Single and combined changes to a minibinder against a DUF4142 domain-containing protein

The target is a DUF4142 domain-containing protein from Bacteroidota, and the binder is a minibinder of 85 residues.

Target sequence: MKSILATLFLCACYFFPQAQSSLKIDRSNYYKIIASENLESINTQIEFVKNSGEKYKEAFEGALMMKKAGLLKGAPNKLKEFKAGRQKLEDILAKTQDNAELRFLRLIIQENAPKILGYHKELEEDHKYIVTNFKTIPEATQQAIRDYSKSSKILSLSDF
Starting binder sequence: MNEVLRKVFEEEPELRSALDFVAYVMEMNFPGEPPPDDALEEMSKEEAIEMAEFYLEFIKEKGYEDFDKENNELVKKLIRKLKEA

Predicted structure:
Amino acid sequence: MKSILATLFLCACYFFPQAQSSLKIDRSNYYKIIASENLESINTQIEFVKNSGEKYKEAFEGALMMKKAGLLKGAPNKLKEFKAGRQKLEDILAKTQDNAELRFLRLIIQENAPKILGYHKELEEDHKYIVTNFKTIPEATQQAIRDYSKSSKILSLSDF
Amino acid sequence: MNEVLRKVFEEEPELRSALDFVAYVMEMNFPGEPPPDDALEEMSKEEAIEMAEFYLEFIKEKGYEDFDKENNELVKKLIRKLKEA
């Protein structure tokens, strides 16, 4: 009885390691967390993204890190996290300019970052690209964009 | 690193962090020629003072002074210590 249950559990573990290494980011959950102002949820999601199988996962990580920076105490901690997150996101965008979701990640950070940080220069460019390429974006991300547009000063629901 | 900067930063590490923030804000708001990879490592005392003074004018003109008042005081302190050295 015990050895049969242990064997079934071990088999389940062997089937799941490939799934864990190829797990994708749940977009609905991701965009809920990045909007959340909850440091614990953001930290947990950063760790999930780091270990995910998501193509361009470093861009998703970078956006969360820049959001996290706003929740940290003290200018040195804020700056360190923001710089690291920006580098991750911008490094991916330099490799691929033709991804509307990654431009959406940059837009939500740039729209909400303190202006003193000077990170707001691609808002119009990314806005135009997202609108032009909206129908090519997976449905879960399209929904996140529509949800964000309800409170954005850059994106409008009428754009979509 | 400039010897005066190194000595000041060894005595008061928070002044290094304040100058790092100043350098970042200046880079992000005034892009021009590419900065050196280790800009602070090659910076003279006079360059650090000039950049820090410009930063204080910039935040005053733009109305950013309330973003981090504690850091503003550290930047002012840095300027004083560098000018006294």
């Amino acid at each position: 009885m015990k050895s049969i249950l242990a064997t079934l559990f071990l088999c389940a573990c062997y089937f799941f390691p490939q799934a864990q290494s190829s797990l994708k980011i749940d977009r609905s959950n991701y965009y809920k967390i990045i909007a959340s102002e909850n440091l614990e949820s953001i930290n947990t999601q950063i760790e999930f993204v780091k270990n995910s199988g998501e193509k361009y996962k470093e861009a998703f990580e970078g956006a969360l890190m820049m959001k996290k920076a706003g929740l940290l105490k003290g200018a040195p901690n804020k700056l360190k996290e923001f710089k690291a997150g920006r580098q991750k996101l911008e490094d991916i965008l330099a490799k691929t300019q033709d991804n509307a979701e990654l431009r959406f990640l940059r837009l939500i950070i740039q729209e909400n970052a303190p202006k003193i940080l000077g990170y707001h220069k691609e808002l119009e460019e990314d806005h135009k690209y997202i609108v032009t390429n909206f129908k090519t974006i997976p449905e879960a991300t399209q929904q996140a964009i529509r949800d964000y547009s309800k409170s954005s000063k850059i994106l409008s629901l009428s754009d979509f | 690193m400039n010897e005066v900067l190194r000595k000041v930063f060894e005595e008061e590490p928070e002044l290094r962090s304040a100058l790092d923030f100043v350098a970042y804000v200046m880079e992000m708001n005034f892009p021009g020629e590419p900065p050196p990879d280790d800009a602070l490592e090659e910076m003279s005392k006079e360059e650090a003072i000039e950049m820090a003074e410009f930063y204080l004018e910039f935040i005053k003109e733009k109305g950013y002074e309330d973003f981090d008042k504690e850091n503003n005081e550290l930047v002012k302190k840095l300027i004083r210590k560098l000018k006294e050295a």

Nothing here was tested at the bench: the structures and every effect on binding are a model's predictions.

Trial 1 made one change to the starting design, which served as the first reference: F67R. The binder's Phe67 sat in a loop and lay against the target's Pro114 and Ile116. By the model's prediction, F67R probably impaired binding, and by a wide margin, so the reference stayed as it was. The model could not place Arg67 reliably, so no new contacts can be described. A likely reason is that a charged side chain replaced an aromatic ring that had rested on two apolar residues.

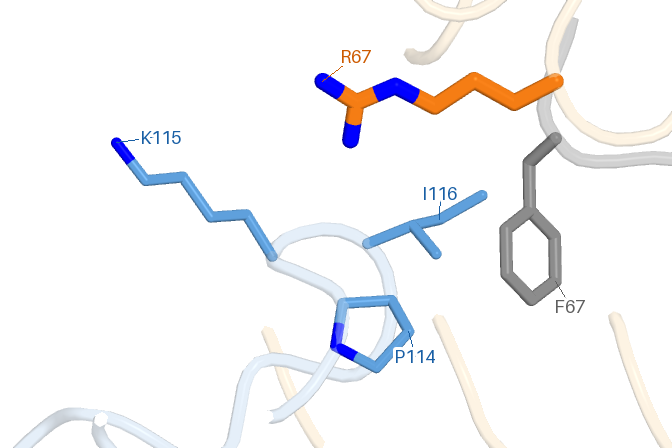
F67R in close-up, laid onto the earlier design's pose, with the old side chain gray, the new one orange and the target's Pro114, Lys115 and Ile116 blue. Here and below, any dashes link polar atoms that lie close in one sampled model; the discussion ignores those that don't recur across predictions.

Trial 2 combined S17D and N71L. Ser17, in the binder's helix 2, touched the target's Pro76; Asn71, in helix 4, had no steady contact with the target. Predicted consequence of S17D and N71L: strengthened binding, by a clear margin. Both changes were carried forward in the new reference. Asp17 kept the contact with Pro76, and Leu71 gained one with the target's Ala75. Elsewhere, the binder's Phe21 also reached Ala75, and its Tyr55 reached Ile116. The added apolar contact at Leu71 probably helped, but the two changes were not separated.

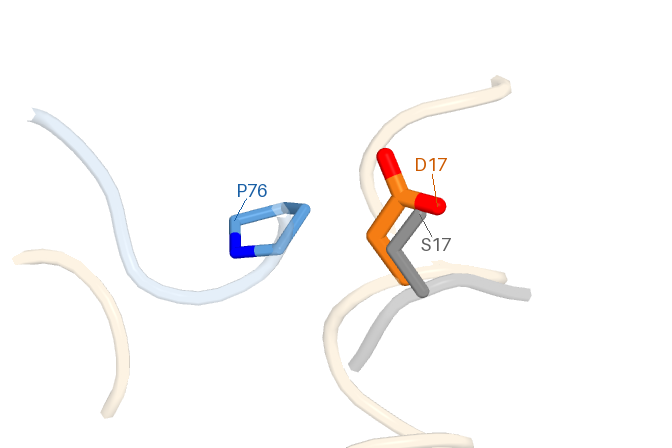
S17D in close-up, with the target's Pro76.

Trial 3 made four changes: F21N, Y24W, N29Q and F67E. Three were in helix 2. There Phe21 touched the target's Ala75, Leu79 and Leu117, Tyr24 lay along Leu79, Phe82 and Lys83, and the side chain of Asn29 hydrogen-bonded to the backbone of Ile116. Phe67, in its loop, still met Pro114 and Ile116. Carrying all four, the binder was predicted to bind far worse than the reference, which was kept. None of the new side chains had a dependable position. Putting polar or charged groups where Phe21 and Phe67 had made apolar contacts is a plausible cause, though no single change can be blamed.

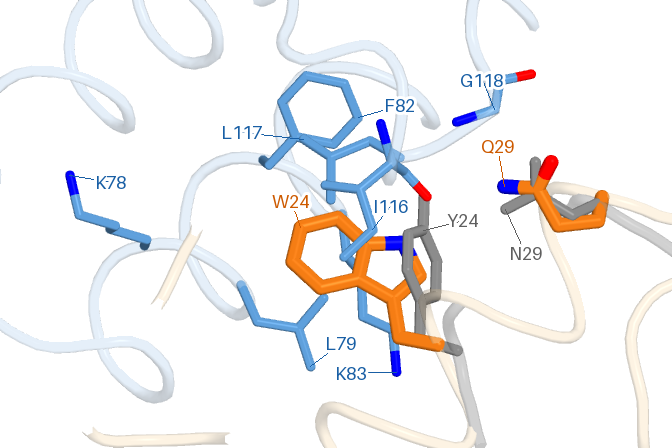
Y24W and N29Q in close-up, laid onto the earlier design's pose, with the target's Lys78, Leu79, Phe82, Lys83, Ile116, Leu117 and Gly118.

Trial 4 tested K76E alone. Lys76, in the binder's helix 4, had no steady contact with the target. In the event of K76E, predicted affinity stayed about where it was, and the reference was unchanged. Glu76 made no steady contact either. Reversing a charge probably matters little at a position this detached from the interface.

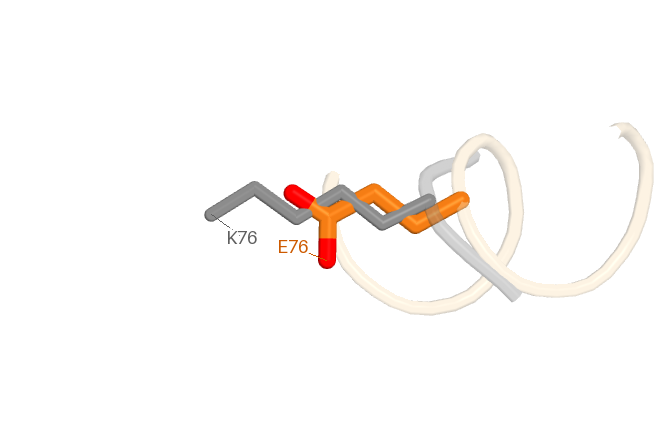
K76E in close-up, where no target residue is close enough to be drawn.

Trial 5 joined F21M, N29G, Y55R and F67M. Phe21, Asn29 and Phe67 had the contacts already described, and Tyr55, in helix 3, touched the target's Ile116. Together, these changes were predicted to impair binding severely, and the reference stayed in place. The model gave no trustworthy placement for the four new residues. The set removed three aromatic rings and a hydrogen-bonding side chain at once, which may explain the loss without showing which mattered most.

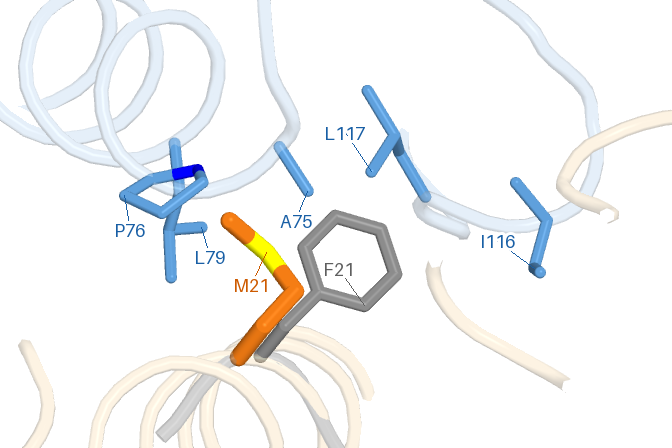
F21M in close-up, laid onto the earlier design's pose, with the target's Ala75, Pro76, Leu79, Ile116 and Leu117.

Trial 6 changed only Asn29, through N29V. The side chain of Asn29 was hydrogen-bonded to the backbone of the target's Ile116. Predicted consequence of N29V: greatly weakened binding, so Asn29 remained in the reference. Val29 could not be positioned with confidence. Valine's side chain cannot form hydrogen bonds, so losing that bond is the likely reason.

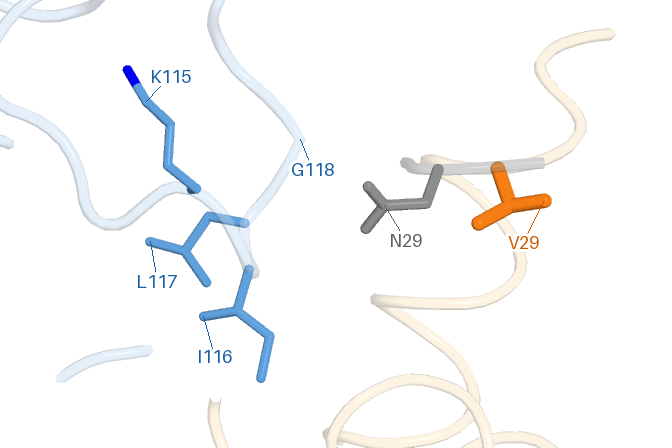
N29V in close-up, laid onto the earlier design's pose, with the target's Lys115, Ile116, Leu117 and Gly118.

Trial 7 tested E27Y alone. Glu27 was in helix 2 but had no steady contact with the target. Carrying E27Y, the binder was predicted to bind better than the reference, by a clear margin, and the change was carried forward. Tyr27 itself made no steady contact; the difference appeared at the binder's Pro34, which now touched the target's Arg86. That contact may have contributed, but it does not show how Tyr27 helped.

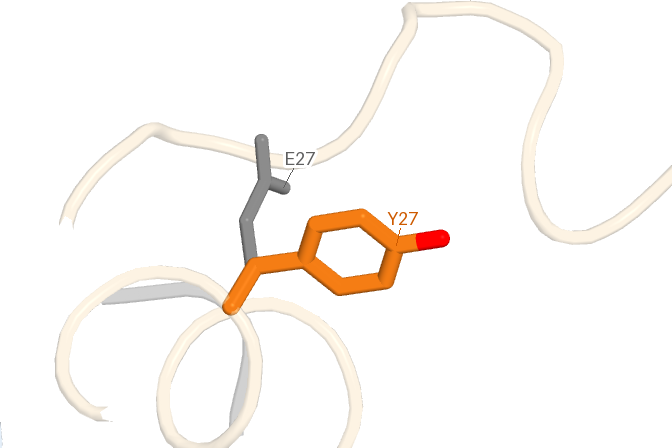
E27Y in close-up, where no target residue is close enough to be drawn.

Trial 8 tested A39V. Ala39, in a binder loop, had no steady contact with the target. In the event of A39V, affinity was expected to stay about the same, and the reference did not change. Val39 also stayed clear of the target, although the side chain of the binder's Asp68 gained a hydrogen bond to the backbone of Ala75. The extra bond brought no predicted benefit here.

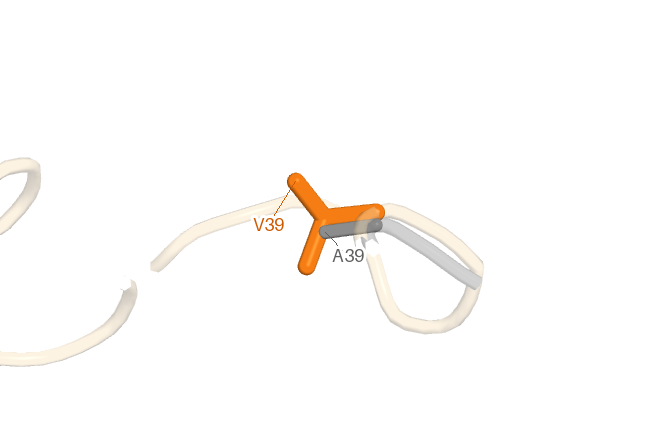
A39V in close-up, where no target residue is close enough to be drawn.

Trial 9 returned to helix 2 with F21V alone. Phe21 touched the target's Ala75, Leu79 and Leu117. F21V was predicted to impair binding, by a clear margin, and Phe21 was retained. Val21 met Ala75, Pro76 and Leu79 but lost Leu117. The Asp68 hydrogen bond to Ala75 appeared again without rescuing the design. Valine is apolar but smaller than phenylalanine and has no ring, which probably left this site less well filled.

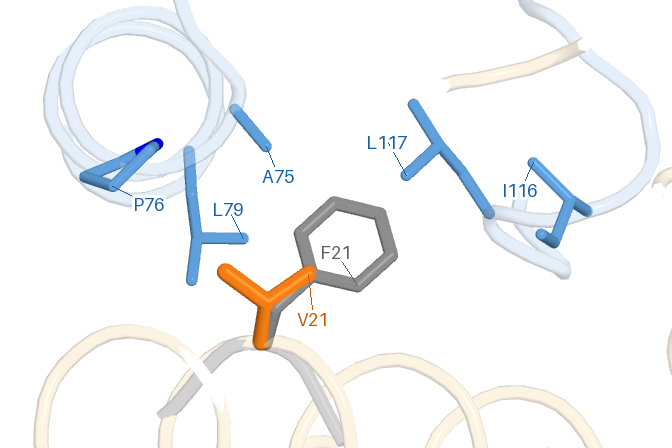
F21V in close-up, with the target's Ala75, Pro76, Leu79, Ile116 and Leu117.

Trial 10 paired D17Q with F21M. Asp17 touched the target's Pro76, and Phe21 had its usual contacts with Ala75, Leu79 and Leu117. Predicted consequence of D17Q and F21M: much weaker binding. The reference held. Neither new side chain was placed dependably. Methionine is apolar but not aromatic, and glutamine lacks aspartate's negative charge; either loss could have contributed.

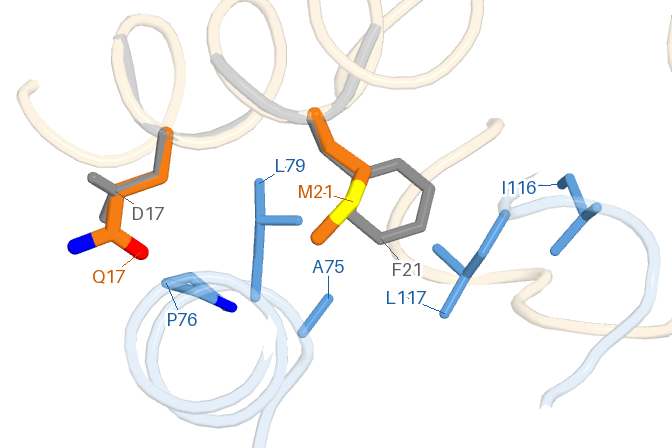
D17Q and F21M in close-up, laid onto the earlier design's pose, with the target's Ala75, Pro76, Leu79, Ile116 and Leu117.

Trial 11 changed the same two positions, this time with D17A and F21E, starting from the same contacts. Carrying both, the binder was predicted to bind far worse than the reference, which was kept. Again the model offered no reliable position for either residue. A charged glutamate in place of Phe21, among apolar target residues, is a likely cause, but the effect of D17A was not isolated.

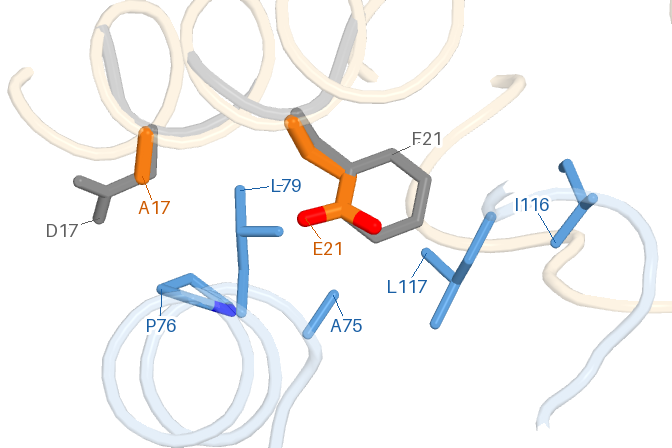
D17A and F21E in close-up, laid onto the earlier design's pose, with the target's Ala75, Pro76, Leu79, Ile116 and Leu117.

Trial 12 grouped V25E, M28V, F58M and Y64R. In helix 2, Val25 touched the target's Ile116, and Met28 touched Arg86, Gly118 and Tyr119. Phe58, in helix 3, had no steady contact, while Tyr64, in a loop, met Lys115 and Ile116. In the event of these four changes, affinity was predicted to fall sharply, and none was adopted. The new residues had no settled positions in the model. Charged side chains replaced two that had touched Ile116, a probable but unisolated cause.

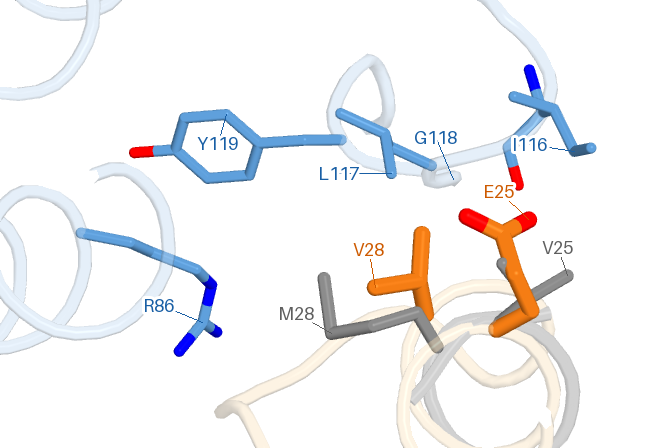
V25E and M28V in close-up, laid onto the earlier design's pose, with the target's Arg86, Ile116, Leu117, Gly118 and Tyr119.

Trial 13 combined D20E, E42K, F54R and D66N. Asp20, in helix 2, only grazed the target's Leu79. Glu42 and Asp66, in loops, and Phe54, in helix 3, had no steady contact. Together, the four changes were predicted to improve binding by a wide margin, and all were carried forward. Glu20 still only grazed Leu79, and the other three stayed clear of the target. Asp68 gained its hydrogen bond to Ala75, but that bond had brought no predicted benefit in trials 8 and 9. The contacts therefore do not explain the gain.

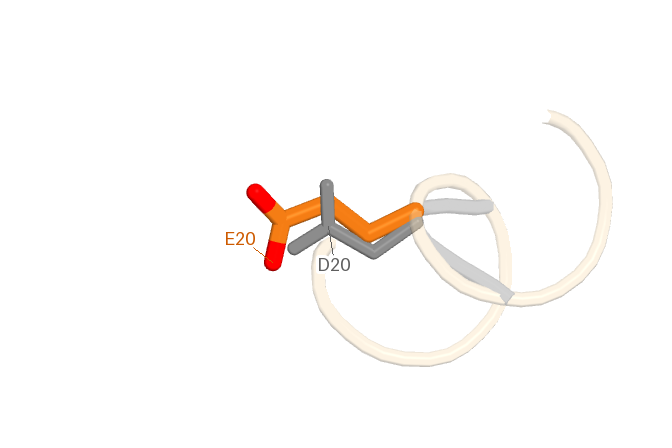
D20E in close-up, where no target residue is close enough to be drawn.

Trial 14 paired D17L with E20R. Asp17 touched the target's Pro76, and Glu20 lay at the edge of Leu79. Predicted consequence of D17L and E20R: far weaker binding, leaving the reference unchanged. Leu17 kept Pro76, Arg20 stayed at the edge of Leu79, and the backbone of the binder's Met28 even gained a hydrogen bond to Lys121. Contacts alone do not account for the loss. One possible reason is charge: two acidic side chains were lost opposite a target surface with several lysines and arginines.

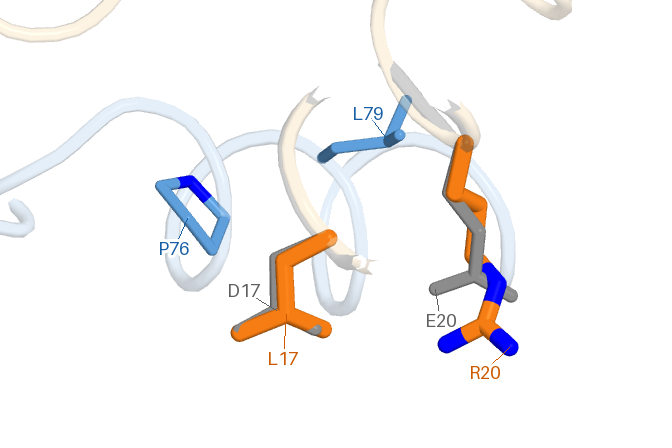
D17L and E20R in close-up, with the target's Pro76 and Leu79.

Trial 15 combined Y24F and F67Y. Tyr24 touched the target's Leu79, Phe82 and Lys83, and Phe67 touched Pro114 and Ile116. Carrying both, the binder was predicted to bind about as well as the reference, so neither change was adopted. Phe24 kept its contacts and added Leu117, while Tyr67 kept both of its own. Met28's backbone bond to Lys121 returned, and Pro34 lost Arg86. Both positions stayed aromatic, which probably explains the small effect.

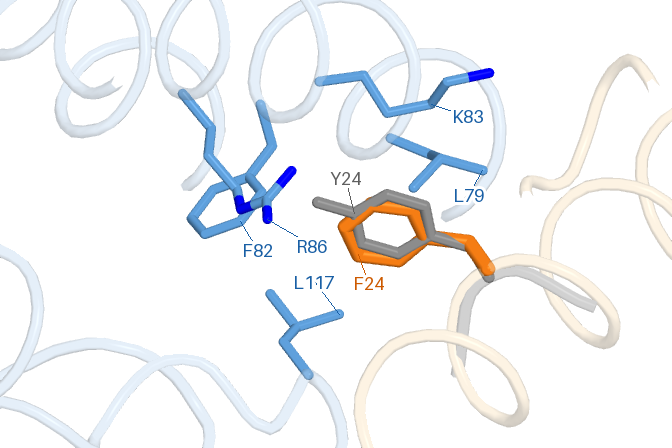
Y24F in close-up, with the target's Leu79, Phe82, Lys83, Arg86 and Leu117.

The best design overall was therefore the reference set in trial 13, predicted to bind far better than the start. It carries S17D, D20E, E27Y, E42K, F54R, D66N and N71L.

Final binder sequence: MNEVLRKVFEEEPELRDALEFVAYVMYMNFPGEPPPDDALEKMSKEEAIEMAERYLEFIKEKGYENFDKELNELVKKLIRKLKEA

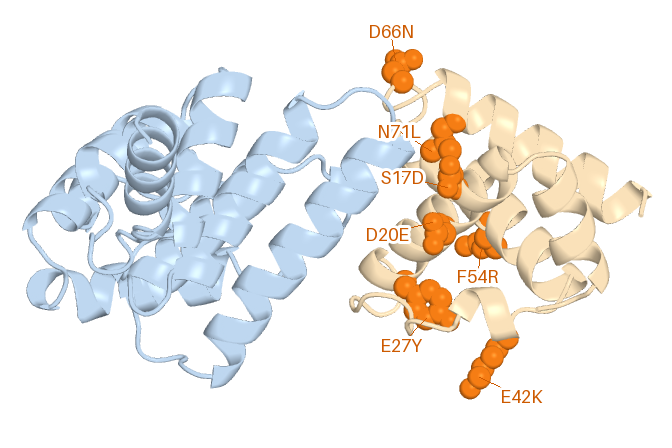
The whole final complex, with the target pale blue, the binder pale orange and the side chains that differ from the start shown as orange spheres.

The predictions favor a binder that presents helix 2 and the loop around residues 64 to 68 to this target. Position 21 appears to need a large aromatic side chain against Ala75, Leu79 and Leu117: valine alone was predicted to be worse, and asparagine, methionine and glutamate appeared only in groups that failed. Position 29 favors asparagine, whose side chain bonds to the backbone of Ile116; valine alone was predicted to be far worse. Position 67 should stay aromatic, since arginine alone was predicted to be far worse, while tyrosine was tolerated alongside Y24F. Position 24 accepts tyrosine or, in that same pair, phenylalanine.

Aspartate at 17 is favored with less certainty, because that position was never changed alone. Val25, Met28, Tyr55 and Tyr64 also touch the target, but were replaced only in groups, so their separate worth is unknown. Away from direct contact, Tyr27 was predicted to help by itself, and the four changes of trial 13 to help as a set. What to avoid, on these predictions, is charge at position 67 and probably at 21, loss of the hydrogen-bonding side chain at 29, and the assumption that one more contact means tighter predicted binding.